# Mutating a nanobody against a sponge death domain-containing protein

The surface covered by this nanobody was mostly helical, with small nonpolar patches set among charged side chains. It belonged to a death domain-containing protein from the sponge Amphimedon queenslandica, and the sequence used may be a single domain of that protein.

Target sequence: MPNPELLMKKVPLQRDLLRLFNGQSDQWQTIGTGLGVSHSDLMPLPGQALNNLGMIFDRWLKAYKNVTWKAICNLCEDWDQLGQSKAKVAKFLESDRAHEEYGTKPDFDG

Starting nanobody: QVQLQESGGGLVQPGGSLRLSCAASGTSLFLFRMGWYRQAPGKERELVASINLDDNTKYAESVEGRFTISRDNVKNTLYLQMNSLKPEDTAMYYCRDGLYGSWGQGTQVTVSS

Numbering runs sequentially along each chain rather than following an antibody scheme. The covered surface comprised the target's P4, E5 and M8, a helical stretch from K70 to E77, and another from K86 to E94. All structures and binding outcomes here were predicted by computer, not measured. Each trial made one mutation in the nanobody and compared the result with the working design, the best sequence up to that point.

## Trial 1: G98Y

G98Y, in CDR3, was predicted to be harmful. The glycine backbone had hydrogen-bonded to the target's K86, but the tyrosine variant could not be placed reliably on the target. A large ring may have restricted the loop shape that glycine allowed.

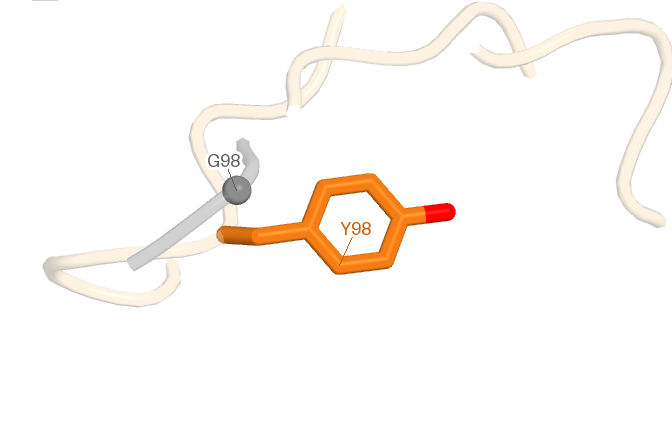
G98Y is shown with no target residue near enough to draw; close-ups color the old side chain gray, the new one orange and target residues blue. The close-ups each come from a single predicted structure, whose polar contacts are dashed; the description keeps to bonds found in a majority of the models.

## Trial 2: R33N

The prediction for R33N, in CDR1, was also harmful. Arginine had bonded to the target's E77 through its backbone. Asparagine has the same backbone, yet no dependable binding pose emerged, so the contacts left the result unexplained.

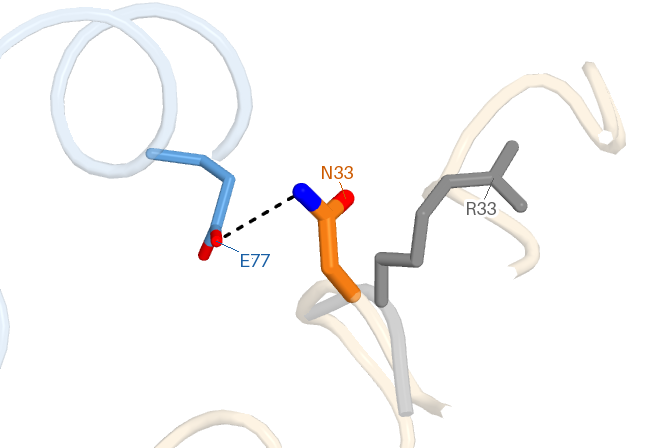
R33N beside target E77.

## Trial 3: F32W

F32W was predicted to be harmful. The CDR1 phenylalanine had rested against the target's C73, E77 and K86, whose side-chain carbons can cradle a ring despite the charged tips of the latter two. Tryptophan left the pose uncertain, perhaps because it was too wide.

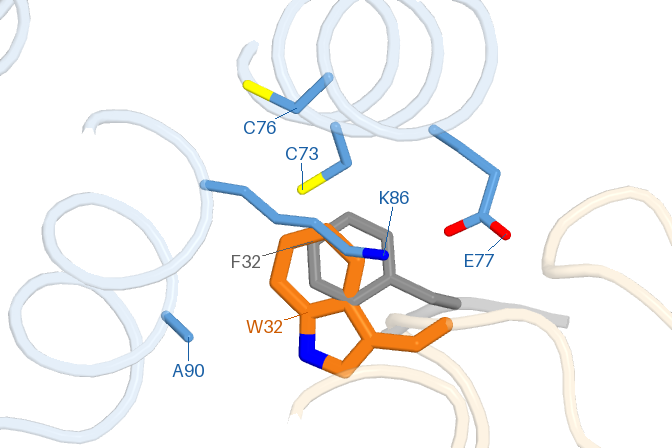
F32W among target C73, C76, E77, K86 and A90.

## Trial 4: F32M

Methionine at the same position, F32M, was likewise predicted to be harmful, with no convincing complex. Although nonpolar, its flexible chain probably could not replace a flat ring against the target's C73, E77 and K86.

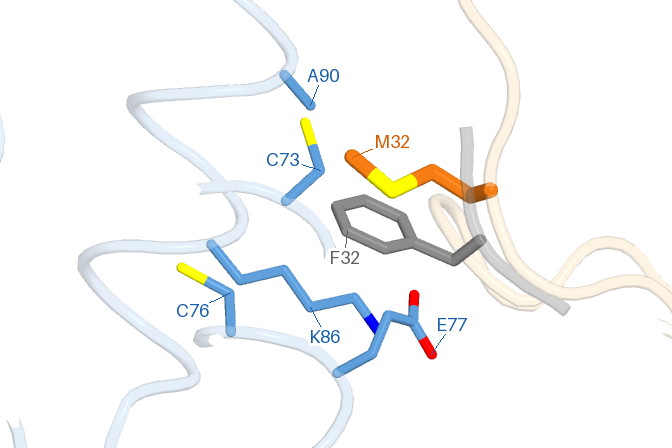
F32M with target C73, C76, E77, K86 and A90.

## Trial 5: L53N

L53N, in CDR2, was predicted to be helpful. Leucine had packed against the target's M8 and K70. Asparagine, similar in shape but polar, kept that packing and added a hydrogen bond to the target's N74, a likely source of the gain. The mutation entered the working design.

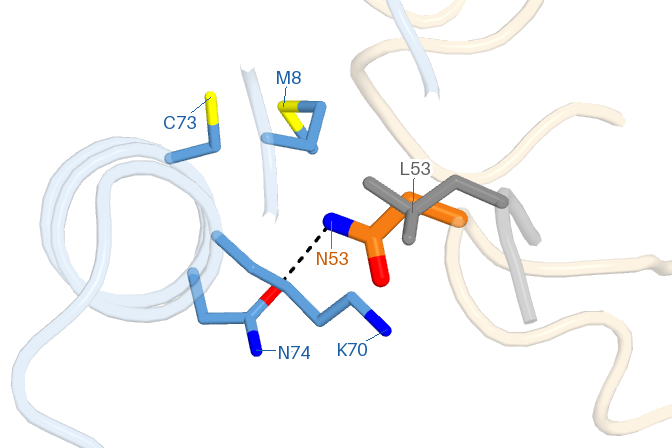
L53N near target M8, K70, C73 and N74.

## Trial 6: G98S

G98S came out as harmful in the prediction. Serine preserved the backbone bond to the target's K86 and added a hydrogen bond to E77, while the nanobody's D54 gained one to the target's N74. However, the nanobody's L99 lost its packing on target A90. As with tyrosine, adding a side chain may have disturbed CDR3, here at a cost that new bonds did not repay.

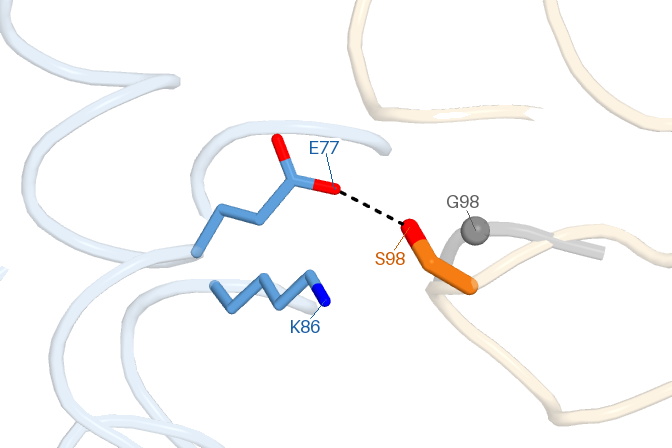
G98S with target E77 and K86.

## Trial 7: N53Q

N53Q was predicted to be very harmful. Asparagine's contacts with the target's M8, K70 and N74 gave way to an unresolved pose. Glutamine carries the same amide one carbon farther out, which suggested that reach mattered as well as chemistry.

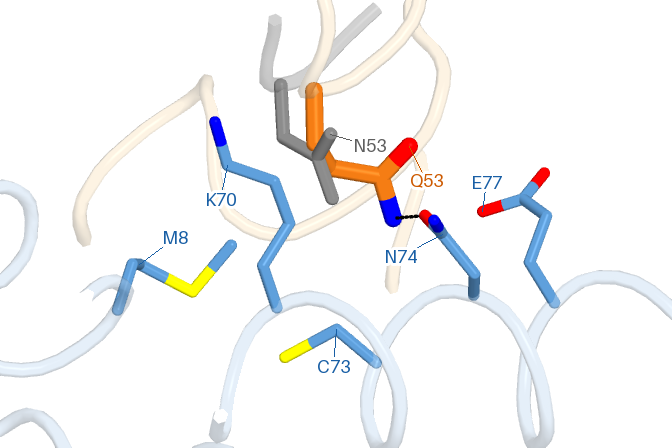
N53Q alongside target M8, K70, C73, N74 and E77.

## Trial 8: R33Y

A strongly harmful effect was predicted for R33Y. Whereas arginine had held its backbone against the target's E77, the tyrosine variant had no reliable placement. The rigid ring may have fitted poorly, though no contacts were available to confirm this.

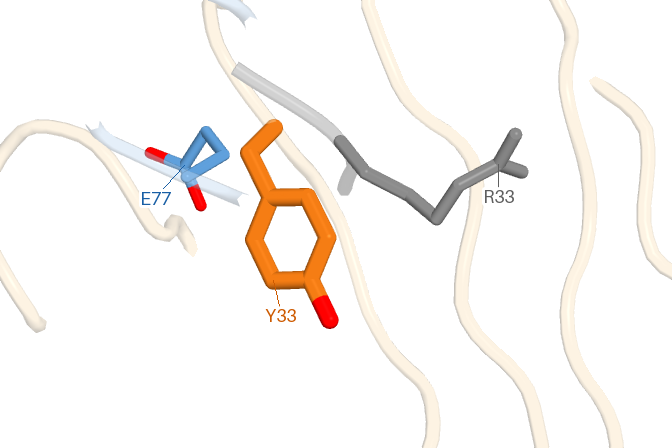
R33Y next to target E77.

## Trial 9: S28M

S28M, in CDR1, was predicted to be harmless, leaving the outcome about the same. Serine had packed on the target's E94 and bonded to it through the backbone; methionine only grazed it. The nanobody's F32 gained packing on target A90, possibly in compensation. The working design kept serine.

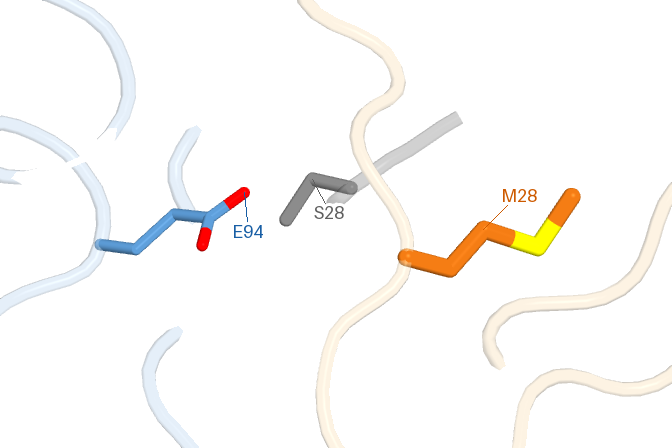
S28M beside target E94.

## Trial 10: F32Y

F32Y was predicted to be severely harmful. The ring's seat on the target's C73, E77 and K86 was no longer modelled with any certainty. Tyrosine adds only a hydroxyl, which may have been hard to accommodate in this site.

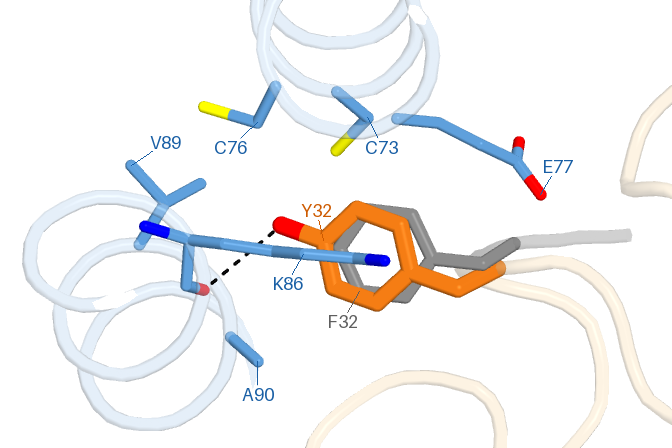
F32Y among target C73, C76, E77, K86, V89 and A90.

## Trial 11: R33T

The prediction for R33T was helpful. Threonine kept the backbone bond to the target's E77 and also bonded to it through its side chain, while the nanobody's F30 gained packing on target E5. A short hydroxyl-bearing side chain apparently met the carboxylate better than arginine had, despite arginine's complementary charge. T33 joined N53 in the working design.

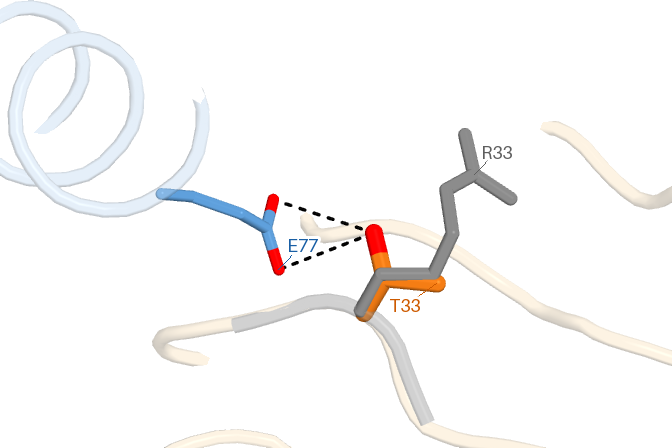
R33T with target E77.

## Trial 12: S28T

S28T was predicted to be harmless but brought no clear benefit. Threonine reproduced serine's packing and its backbone and side-chain bonds with the target's E94, and also touched P4. Together with the methionine result, this suggested a tolerant position. Serine stayed.

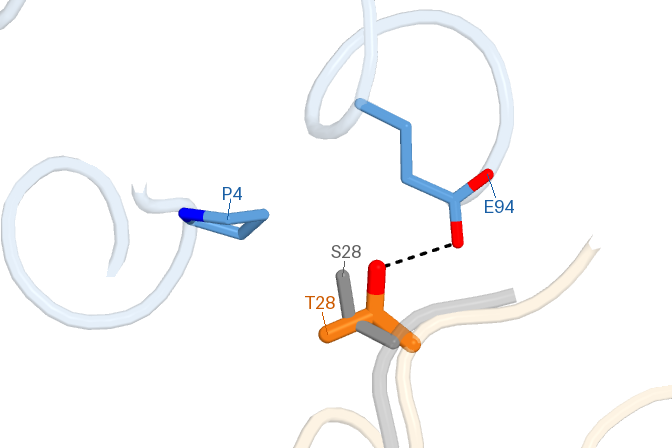
S28T near target P4 and E94.

## Trial 13: L99Q

In CDR3, L99Q was predicted to be harmful. Leucine had lain against the target's K86 and A90, whereas glutamine kept only A90. The nanobody's L31 gained packing on target C73, but its T27 and S28 lost side-chain bonds to target E94. A polar amide was probably a poorer cover for lysine's hydrocarbon stem.

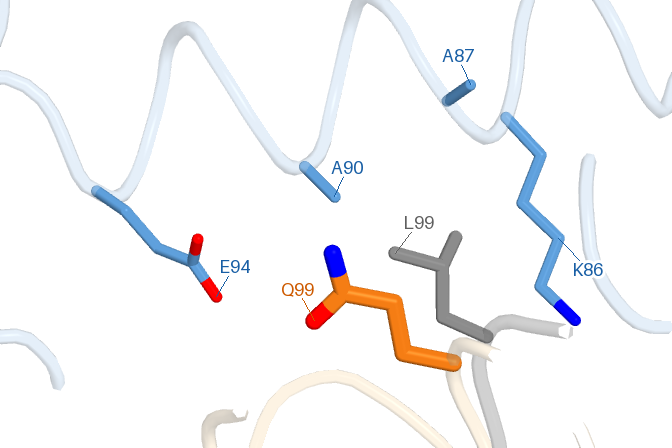
L99Q with target K86, A87, A90 and E94.

## Trial 14: T33N

T33N was predicted to be highly harmful. The backbone bond to the target's E77 survived, but the side-chain bond disappeared. Asparagine had now fared worse than both arginine and threonine, suggesting that polarity alone was insufficient and that threonine's geometry mattered.

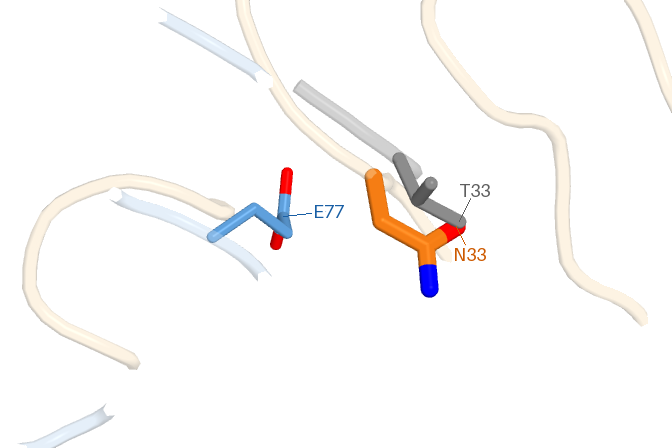
T33N beside target E77.

## Trial 15: F30A

F30A, in CDR1, was predicted to be helpful. Phenylalanine had packed on the target's P4, E5 and M8; alanine merely brushed these and N3. The nanobody's S28 and L31 gained packing on P4, although T27 and S28 lost side-chain bonds to target E94, and D54 lost packing on target K70. The contacts did not fully explain the gain, but removing the ring may have let the loop settle better. A30 was carried forward.

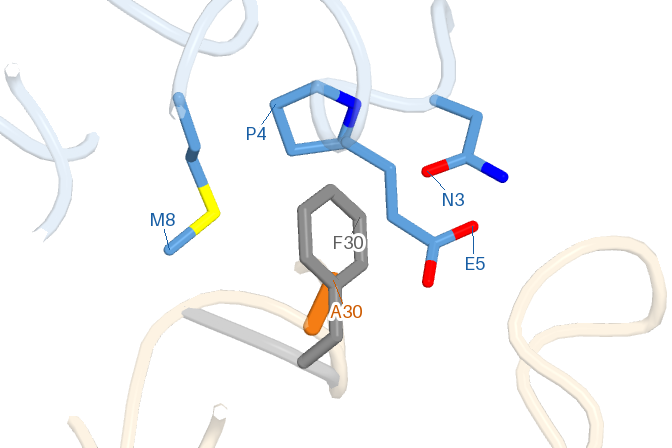
F30A near target N3, P4, E5 and M8.

## Trial 16: Y100A

Y100A, in CDR3, was predicted to be very harmful. Tyrosine had packed on the target's A87, while alanine made no lasting contact. The nanobody's L31 also left target L93, and new packing by F32 on target A90 and D54 on target K70 did not compensate. The ring may have supported the loop as well as covering A87.

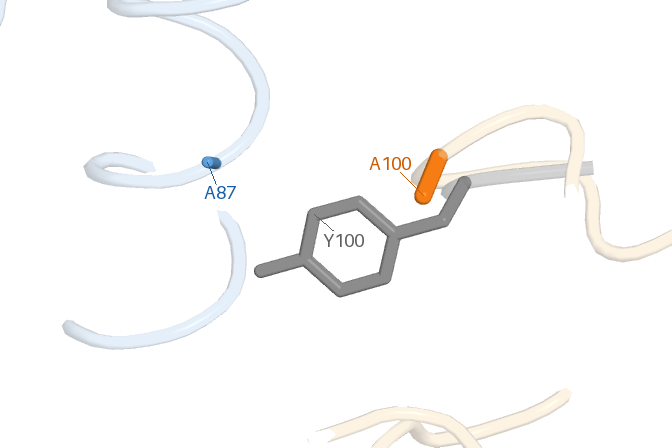
Y100A with target A87.

## Trial 17: N53S

For N53S, the predicted effect was strongly harmful. Serine scarcely reached the target's M8, K70 and N74, all of which asparagine had engaged, and the nanobody's L31 lost its packing on target L93 and E94. Serine thus seemed too short where glutamine had seemed too long.

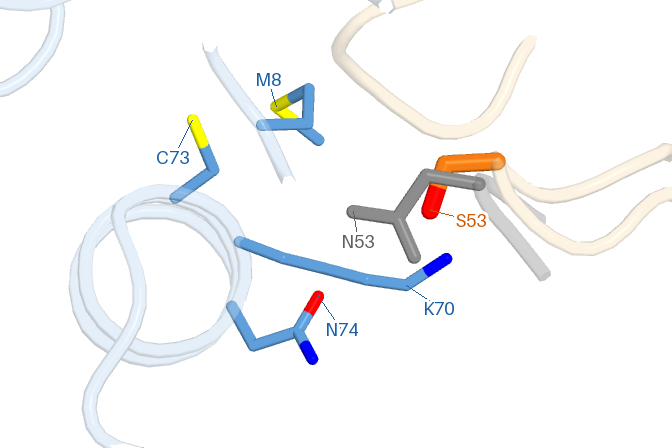
N53S among target M8, K70, C73 and N74.

## Trial 18: F32Y

Tried again in a working design that now included T33 and A30, F32Y was predicted to be harmful. This time the ring stayed on the target's C73, E77 and K86 and hydrogen-bonded to the K86 backbone, while the nanobody's L99 gained packing on target A87. However, its L31 lost contact with target L93 and E94, and N53 with target K70. Accommodating the hydroxyl may have shifted the rest of the interface.

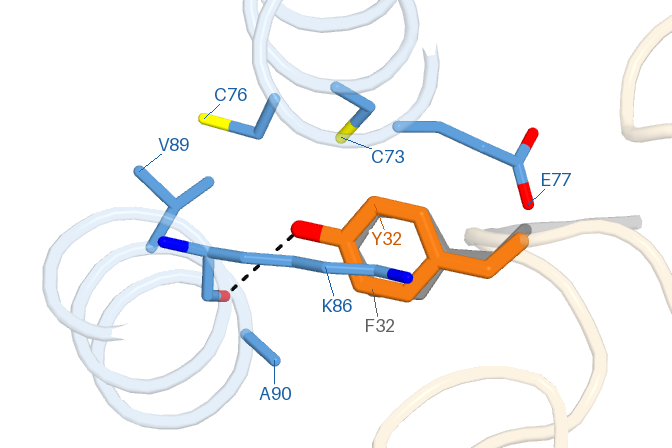
F32Y with target C73, C76, E77, K86, V89 and A90.

## Trial 19: F32L

F32L was predicted to be severely harmful, and no trustworthy pose remained. Like methionine, leucine offered nonpolar bulk without a flat face, which probably suited the target's C73, E77 and K86 less well than phenylalanine did.

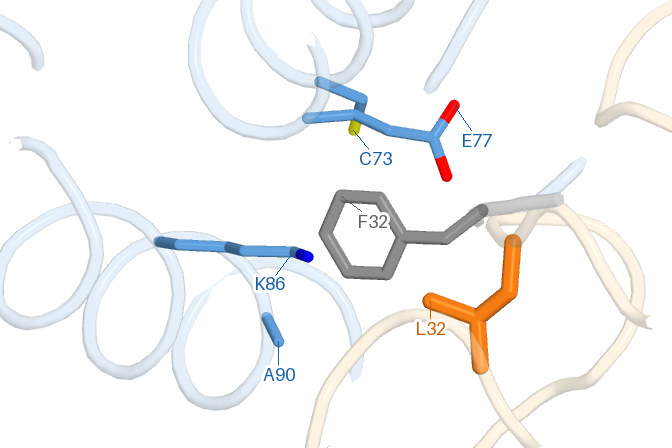
F32L, laid onto the earlier design's pose, with target C73, E77, K86 and A90.

## The resulting design

The best design combined L53N, R33T and F30A. It was predicted to be far better than the starting nanobody, although its interface was modelled with only moderate confidence.

Final nanobody: QVQLQESGGGLVQPGGSLRLSCAASGTSLALFTMGWYRQAPGKERELVASINNDDNTKYAESVEGRFTISRDNVKNTLYLQMNSLKPEDTAMYYCRDGLYGSWGQGTQVTVSS

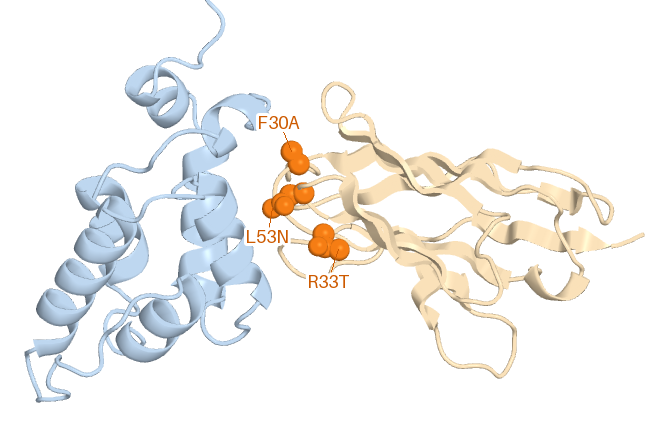
The whole final complex, with the target pale blue, the nanobody pale orange and side chains that differ from the start as orange spheres.

## What this target wants from a binder

The predictions favored a plain phenyl ring at nanobody position 32, against the target's C73, E77 and K86. Wider, hydroxylated and non-aromatic replacements all fared worse. They also favored polar side chains of the right reach: threonine at 33 for the target's E77, and asparagine at 53 for its M8, K70 and N74.

In CDR3, the preferred residues were glycine at 98, with its backbone bonded to the target's K86, leucine at 99 over K86 and A90, and tyrosine at 100 over A87. In CDR1, alanine was favored over a ring at 30, and position 28 tolerated both substitutions tried. The nanobody's L31 spanned the target's P4, M8, A90, L93 and E94, its D54 formed a salt bridge with target K70, and its framework N73 bonded to target E5, but these three were never mutated.

The predictions argued against adding a side chain at 98, putting asparagine or tyrosine at 33, lengthening or shortening 53, making 99 polar, or trimming 100. They also argued against judging a mutation by a new hydrogen bond alone, since such bonds accompanied improvement only where the surrounding packing was preserved.